# Side-chain replacements in a nanobody against a DUF6314 domain-containing protein

The starting design was a 115-residue nanobody modelled against a DUF6314 domain-containing protein, with its CDR2 lying along a target strand.

Target sequence: MTLGQQDFAGTWQIARQIDDRHAGQRDTFAGHAVLTPDGADGLRYHETGVLRLGDGQGFRAERVYLWTFGADGIAVRFSDGREFHTFAPDGMAAGTDHPCGADYYRVTYDFTRWPAWQSVWNVTGPAKNYTMTSAYRRG

Starting nanobody, numbered sequentially along the chain: QLQLVESGGGLVQAGGSMRLSCAASRNIDIDTMGWHRQAPGKQRELVAKILDEELIYADSVKGRFTISRDNTKNTVYLQMNSLKVEDTAVYYCAAQPSSTLRTYWGQGTQVTVSS

In silico complex, binder last:
């Protein structure tokens, strides 16, 4: 079942685990994403929450992406408009890979349990080696 | 060798605002740029950083300070609003290039908030 802009709009609770093999630690994030209209075919994804590095104290963290819905799926851009990746909002979907300098970003999405959904990022580079698993639930 | 050039510090009244900036000496891929501070007799602590498009803030400054970055210039900014006397510290720019494990530090800039 292909999900559309109206399916993603609104507030999502996020639980995230980061297995950071480069730093040798497991980080967590708990927070929410608010997806709001951004033009006729877009959503602005604004994520905020608390990041804990290992067993340390928590930090407030946020990020912004711009989503554009089209015939080929969802195109995700960074907040400054640079391209990031695209994915199909259907079933188990691999997003397009994102090379960034010496770093390499790879993602898989899981929509098979909608309205719960998940992303898994695997990121490698000279100073990066982590897996980031994010679970989303309606909030 | 990456060098970081800080500017913008000084004396400011409580409740006031100040903007710090830090420019990297080379236009290379830098994963993380941010600011730490060290008050007298205290350990250096993270204030804010940008890590792979994620903005991260110490709880003590969230809502008052805003970090931003101009990727075309490898320059990071810290806008500090609603300044308090406890924000008085030496503020250090920090950066980590994508190709290395090393964190590079600026020389620091003094921010003094008077009551």

Binder Leu55 and Tyr57 made backbone hydrogen bonds with target Glu62 and Arg60. Binder Glu53, Glu54 and Asp59 formed salt bridges with target Arg82, Arg63 and Arg60, respectively, while binder Asp31 and Asp52 both paired with target Lys128. In CDR3, Leu101 rested against target His22 and Ala127.

All structures and effects were computed predictions, and none was measured in the laboratory. Each candidate was compared with the working design, the best obtained up to that point.

## I30H and D31S

The CDR1 replacements I30H and D31S had a positive predicted effect and were kept. Where Ile30 had lacked a stable partner, His30 lay against target Cys100 and Gly101, hydrogen bonding to the latter's backbone. Ser31 gave up the salt bridge to target Lys128 but removed a negative charge beside target Asp103. Binder Ser98 also gained a hydrogen bond to the backbone of target Ala102. Added contact, reduced repulsion or both may have helped.

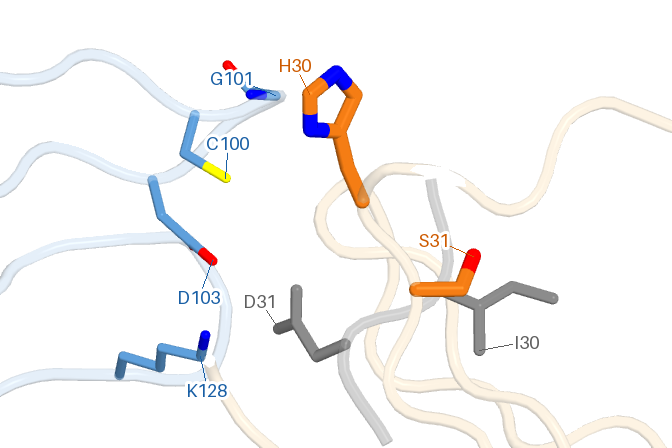
I30H and D31S, with old side chains gray, new ones orange, and target Cys100, Gly101, Asp103 and Lys128 blue. Only one of the repeated predictions is pictured each time, with dashes for its possible hydrogen bonds; a bond that most other predictions lack is treated as absent in the text.

## H30V and L51W

For H30V with L51W, the predicted effect was negative. Trp51 reached target Tyr130, whereas leucine had made no lasting contact, but Val30 lost the histidine's interactions and binder Ser98 lost its hydrogen bond. These losses plausibly outweighed the new aromatic contact, and the pair was dropped.

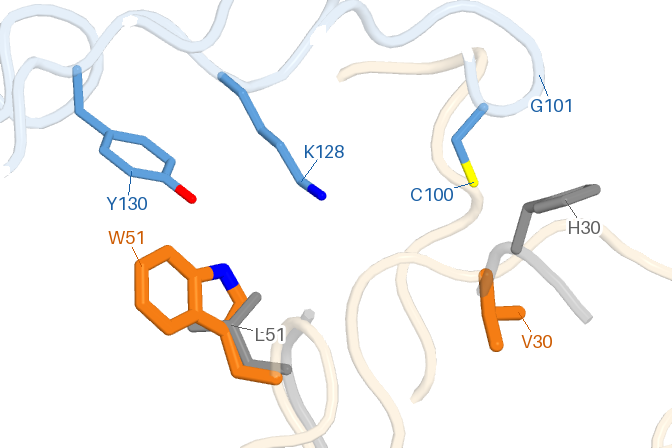
H30V and L51W beside target Cys100, Gly101, Lys128 and Tyr130.

## E53T and S99D

Combining E53T and S99D had a strongly negative predicted effect, and neither was retained. Glu53 had touched target Phe78 and paired with target Arg82, while Ser99 had only grazed the target. The new complex could not be placed reliably, so loss of the salt bridge was only a possible cause.

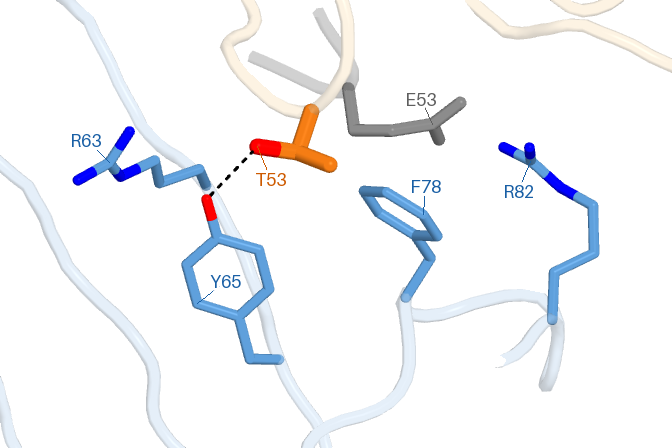
E53T with target Arg63, Tyr65, Phe78 and Arg82.

## E53Y and A58F

The predicted effect of E53Y with A58F was negative. Tyr53 lay against target Phe78 and Arg82 but had no charge for a salt bridge. Phe58, replacing a scarcely engaged alanine, contacted target Arg60 through Glu62. The binder shifted, and its Glu54 stopped packing against target Arg63. Either the missing charge or the shift could have been responsible, and the working design stood.

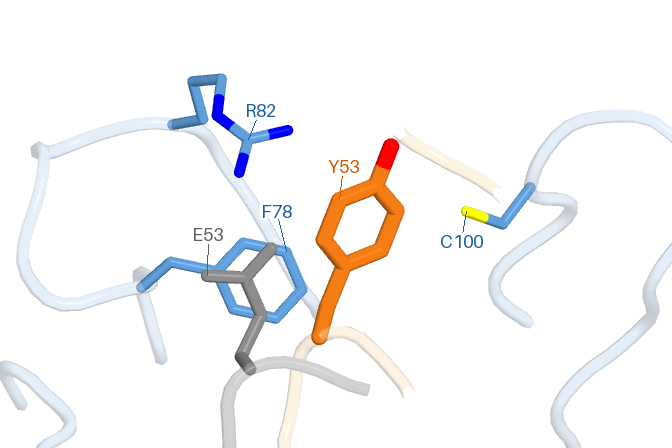
E53Y near target Phe78, Arg82 and Cys100.

## Q96W and L101V

Q96W and L101V together had a strongly negative predicted effect and were discarded. Both original CDR3 residues had met target Ala127, Gln96 only faintly. No dependable binding arrangement emerged, leaving no new contacts to explain the result.

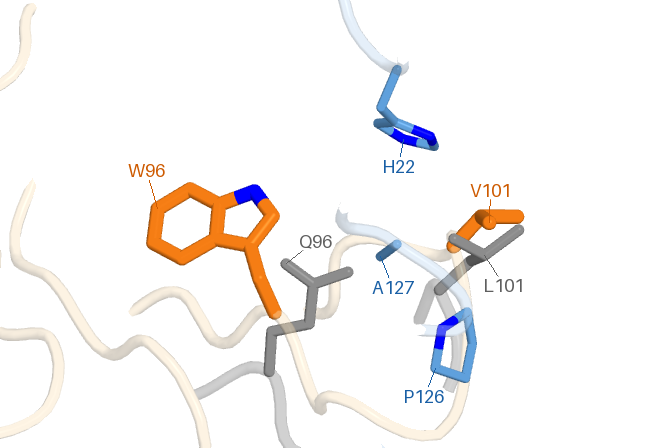
Q96W and L101V with target His22, Pro126 and Ala127.

## H30I and L55N

With H30I and L55N, the predicted effect was strongly negative, so the working design was unchanged. The binder's placement became uncertain. His30 had engaged target Cys100 and Gly101, and Leu55 had lain along target Glu62. Because the starting design had docked with Ile30, suspicion fell partly on Asn55, as asparagine generally suits strands less well than leucine.

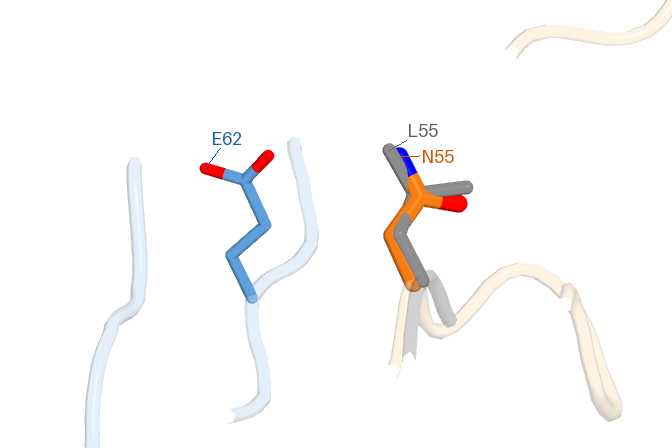
L55N beside target Glu62.

## L101R

The single replacement L101R had a positive predicted effect and entered the working design. Leucine had by now contacted only target Ala127, whereas arginine also reached target His22, suggesting that a long side chain with a polar tip suited these loops. Elsewhere, binder Glu53 gained contacts with target Tyr65 and Ser79, while binder Asp52 lost its bonds to target Tyr105 and Lys128.

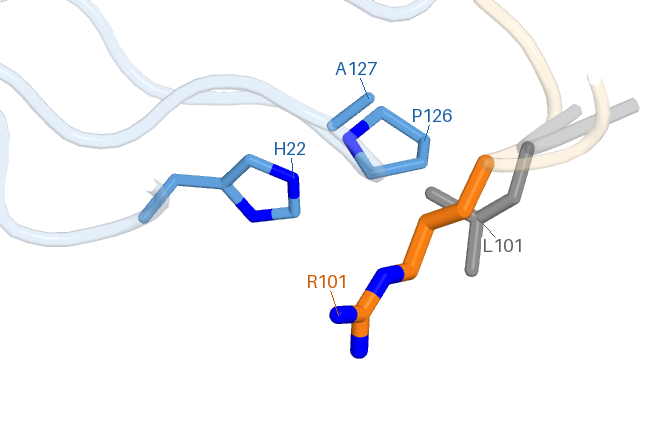
L101R among target His22, Pro126 and Ala127.

## H30S and Y57W

Pairing H30S with Y57W gave a negative predicted effect, and both were set aside. Trp57 preserved the backbone bond to target Arg60 and added packing there and on target Glu62. Ser30, however, merely brushed target Gly101, and was probably too small to cover the surface that histidine had occupied.

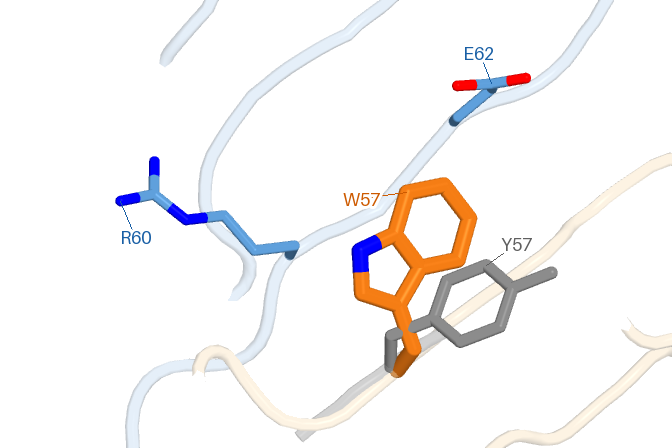
Y57W alongside target Arg60 and Glu62.

## D29L and E54V

The predicted effect was positive for D29L with E54V, and both were carried forward. Unlike the aspartate, Leu29 settled against target Arg82. Val54 still touched target Arg63, although the salt bridge was gone. Binder Asp52 recovered its bonds, while binder Glu53 lost its recently gained contacts. Arginine offers a hydrocarbon stem as well as a charge, which may explain why nonpolar partners were accommodated.

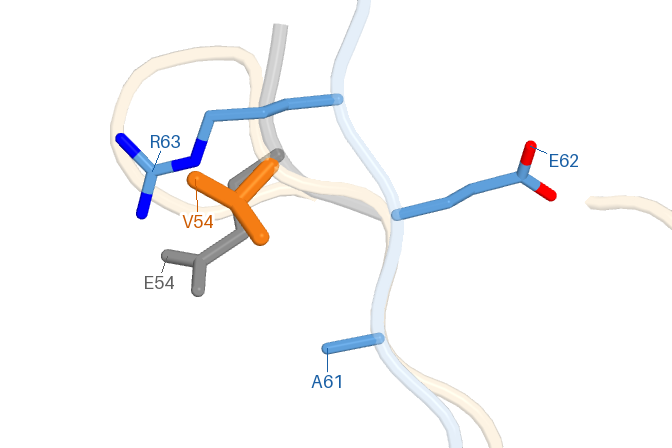
E54V with target Ala61, Glu62 and Arg63.

## S98F and R101K

A strongly negative predicted effect followed S98F with R101K, and neither was kept. Phe98 leaned on target Lys128 instead of bonding to target Ala102. Lys101 hydrogen bonded to target His22 but lacked the arginine's packing and the bond it had by then formed with the backbone of target Pro126. Binder Glu53 also switched from target Arg82 to Arg63, suggesting a disturbance extending beyond CDR3.

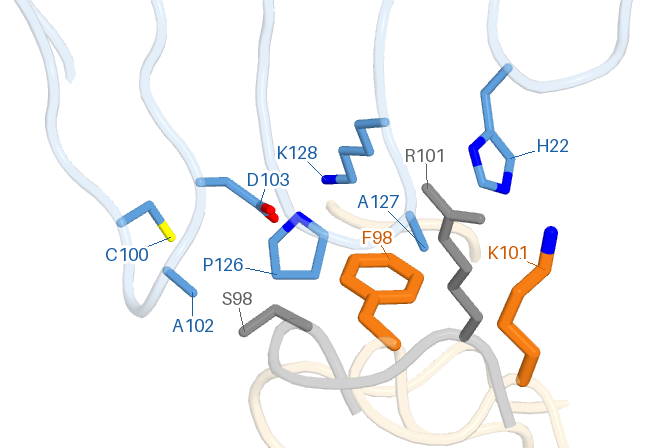
S98F and R101K with target His22, Ala102, Pro126, Ala127 and Lys128.

## L29V and R101Y

The candidate carrying L29V and R101Y showed a negative predicted effect and was dropped. Val29 maintained contact with target Arg82, but Tyr101 met only target Ala127, losing target His22 and Pro126. Removal of the arginine therefore seemed the likelier cause.

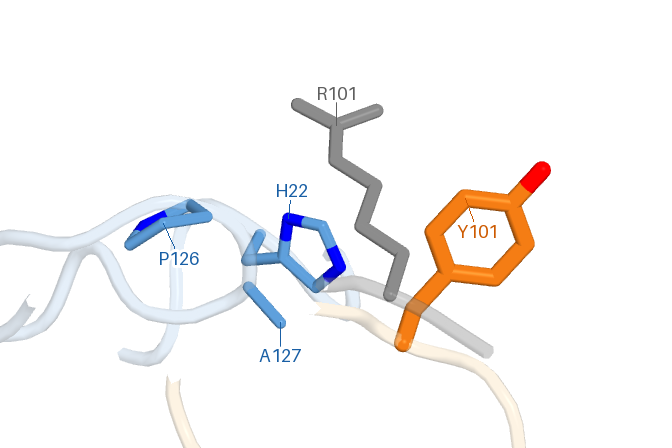
R101Y near target His22, Pro126 and Ala127.

## L51V and T103I

L51V and T103I produced a positive predicted effect and joined the working design. Leu51 had just skimmed target Lys128, Val51 had no persistent partner, and binder position 103 had none before or after. The contacts did not explain the gain.

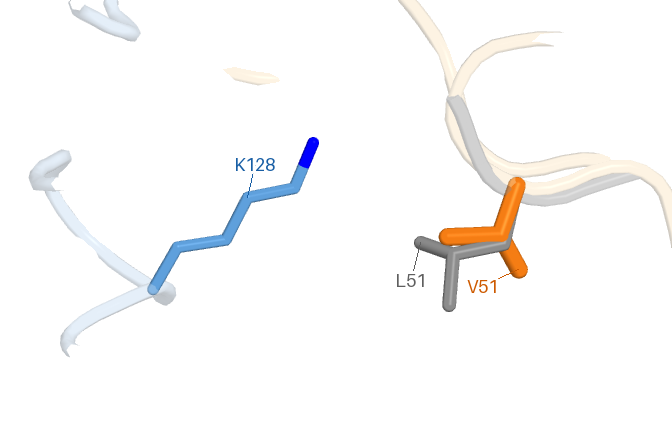
L51V with target Lys128.

## V54L and S98R

For V54L with S98R, the predicted effect was strongly negative. Leu54 added target Ala61 to the existing Arg63 contact. Arg98 formed a salt bridge with target Asp103 but abandoned target Ala102, and binder His30 lost its packing. The larger residue at position 98 may have crowded this region despite its complementary charge. Neither replacement was adopted.

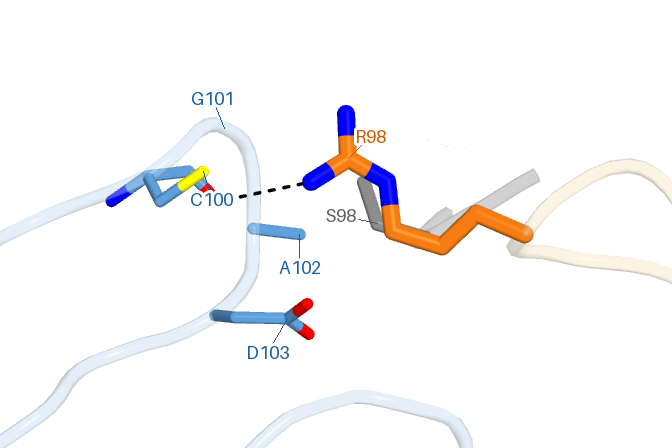
S98R beside target Cys100, Gly101, Ala102 and Asp103.

## Q96R and S99D

Q96R with S99D was roughly neutral in predicted effect, leaving the working design in place. Arg96 met target Ala127 more fully than glutamine had, but brought positive charge near target Lys128, perhaps cancelling the benefit. Asp99, like serine, remained marginal. Its apparent tolerance here pointed to E53T as the likelier problem in their earlier pairing.

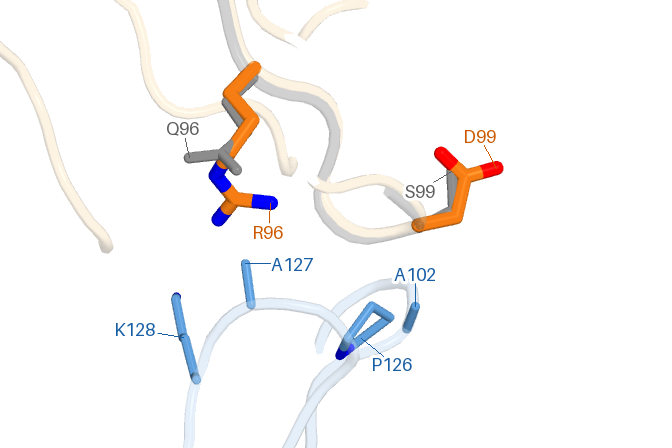
Q96R and S99D with target Ala102, Pro126, Ala127 and Lys128.

## D52W and S99L

The predicted effect of D52W with S99L was strongly negative, and the pair was discarded. Trp52 contacted target Phe78, Phe84, Cys100 and Tyr105, but forfeited the aspartate's hydrogen bond to Tyr105 and salt bridge to target Lys128. Leu99 stayed peripheral, while binder Ser98 let go of target Ala102. Broader hydrophobic contact apparently could not make up for these polar interactions.

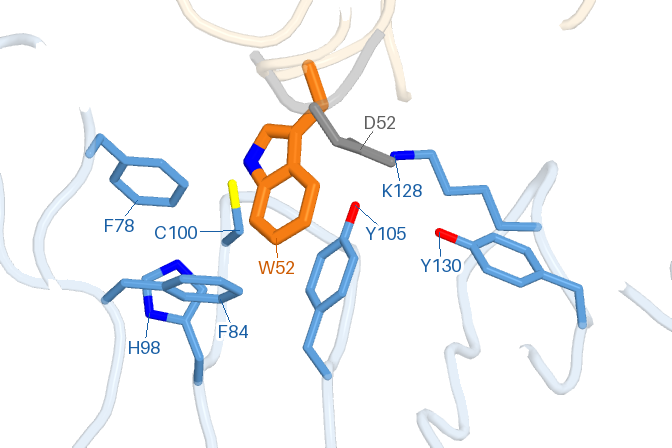
D52W among target Phe78, Phe84, Cys100, Tyr105 and Lys128.

## S98Y

On its own, S98Y had a strongly negative predicted effect and was not retained. Tyrosine exchanged the serine's hydrogen bond and packing at target Ala102 for glancing contacts with target Asp103, Ala127 and Lys128. Binder Leu29 and His30 also lost contact with target Arg82 and Gly101, respectively. Together with the phenylalanine and arginine candidates, this suggested that bulk here unsettled CDR1 as well.

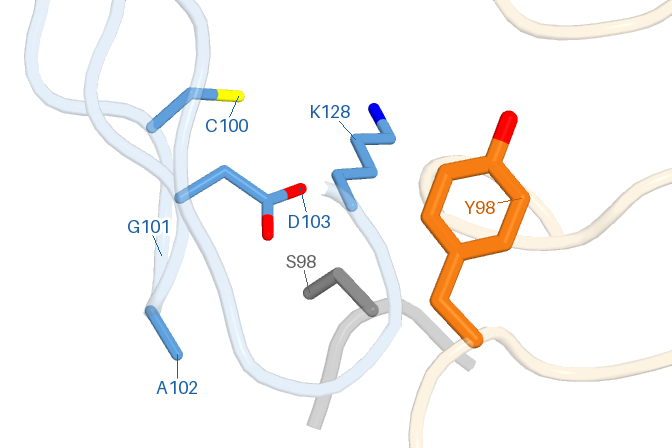
S98Y with target Gly101, Ala102, Asp103 and Lys128.

## The resulting design and the target's preferences

The best design carried D29L, I30H, D31S, L51V, E54V, L101R and T103I, whose combined predicted effect relative to the start was strongly positive.

Final sequence: QLQLVESGGGLVQAGGSMRLSCAASRNILHSTMGWHRQAPGKQRELVAKIVDEVLIYADSVKGRFTISRDNTKNTVYLQMNSLKVEDTAVYYCAAQPSSTRRIYWGQGTQVTVSS

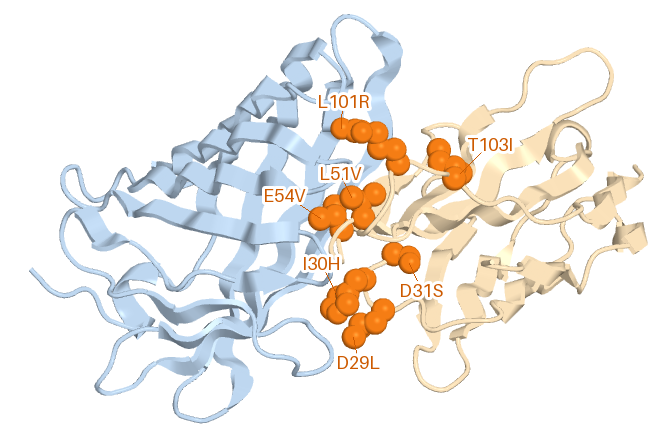
The final complex, with the target pale blue, the binder pale orange and side chains differing from the start as orange spheres.

The predictions favored a binder whose Leu55 and Tyr57 paired backbones with the target strand, supported by Leu46 and Ile56 against target Phe59 and Asp59 against target Arg60. They favored acidic residues at binder positions 52 and 53, facing target Lys128 and Arg82, but accepted nonpolar residues at 29 and 54 and a neutral serine at 31. Elsewhere, the preferred binder residues were histidine at 30 against target Cys100 and Gly101, a small, hydrogen-bonding serine at 98 against target Ala102, and arginine at 101 spanning target His22, Pro126 and Ala127.

Since most replacements came in pairs, the evidence was most direct for binder Ser98 and Arg101. The predictions disfavored bulk at binder position 98, loss of His30, and trading the charges at 52 or 53 for aromatic surface.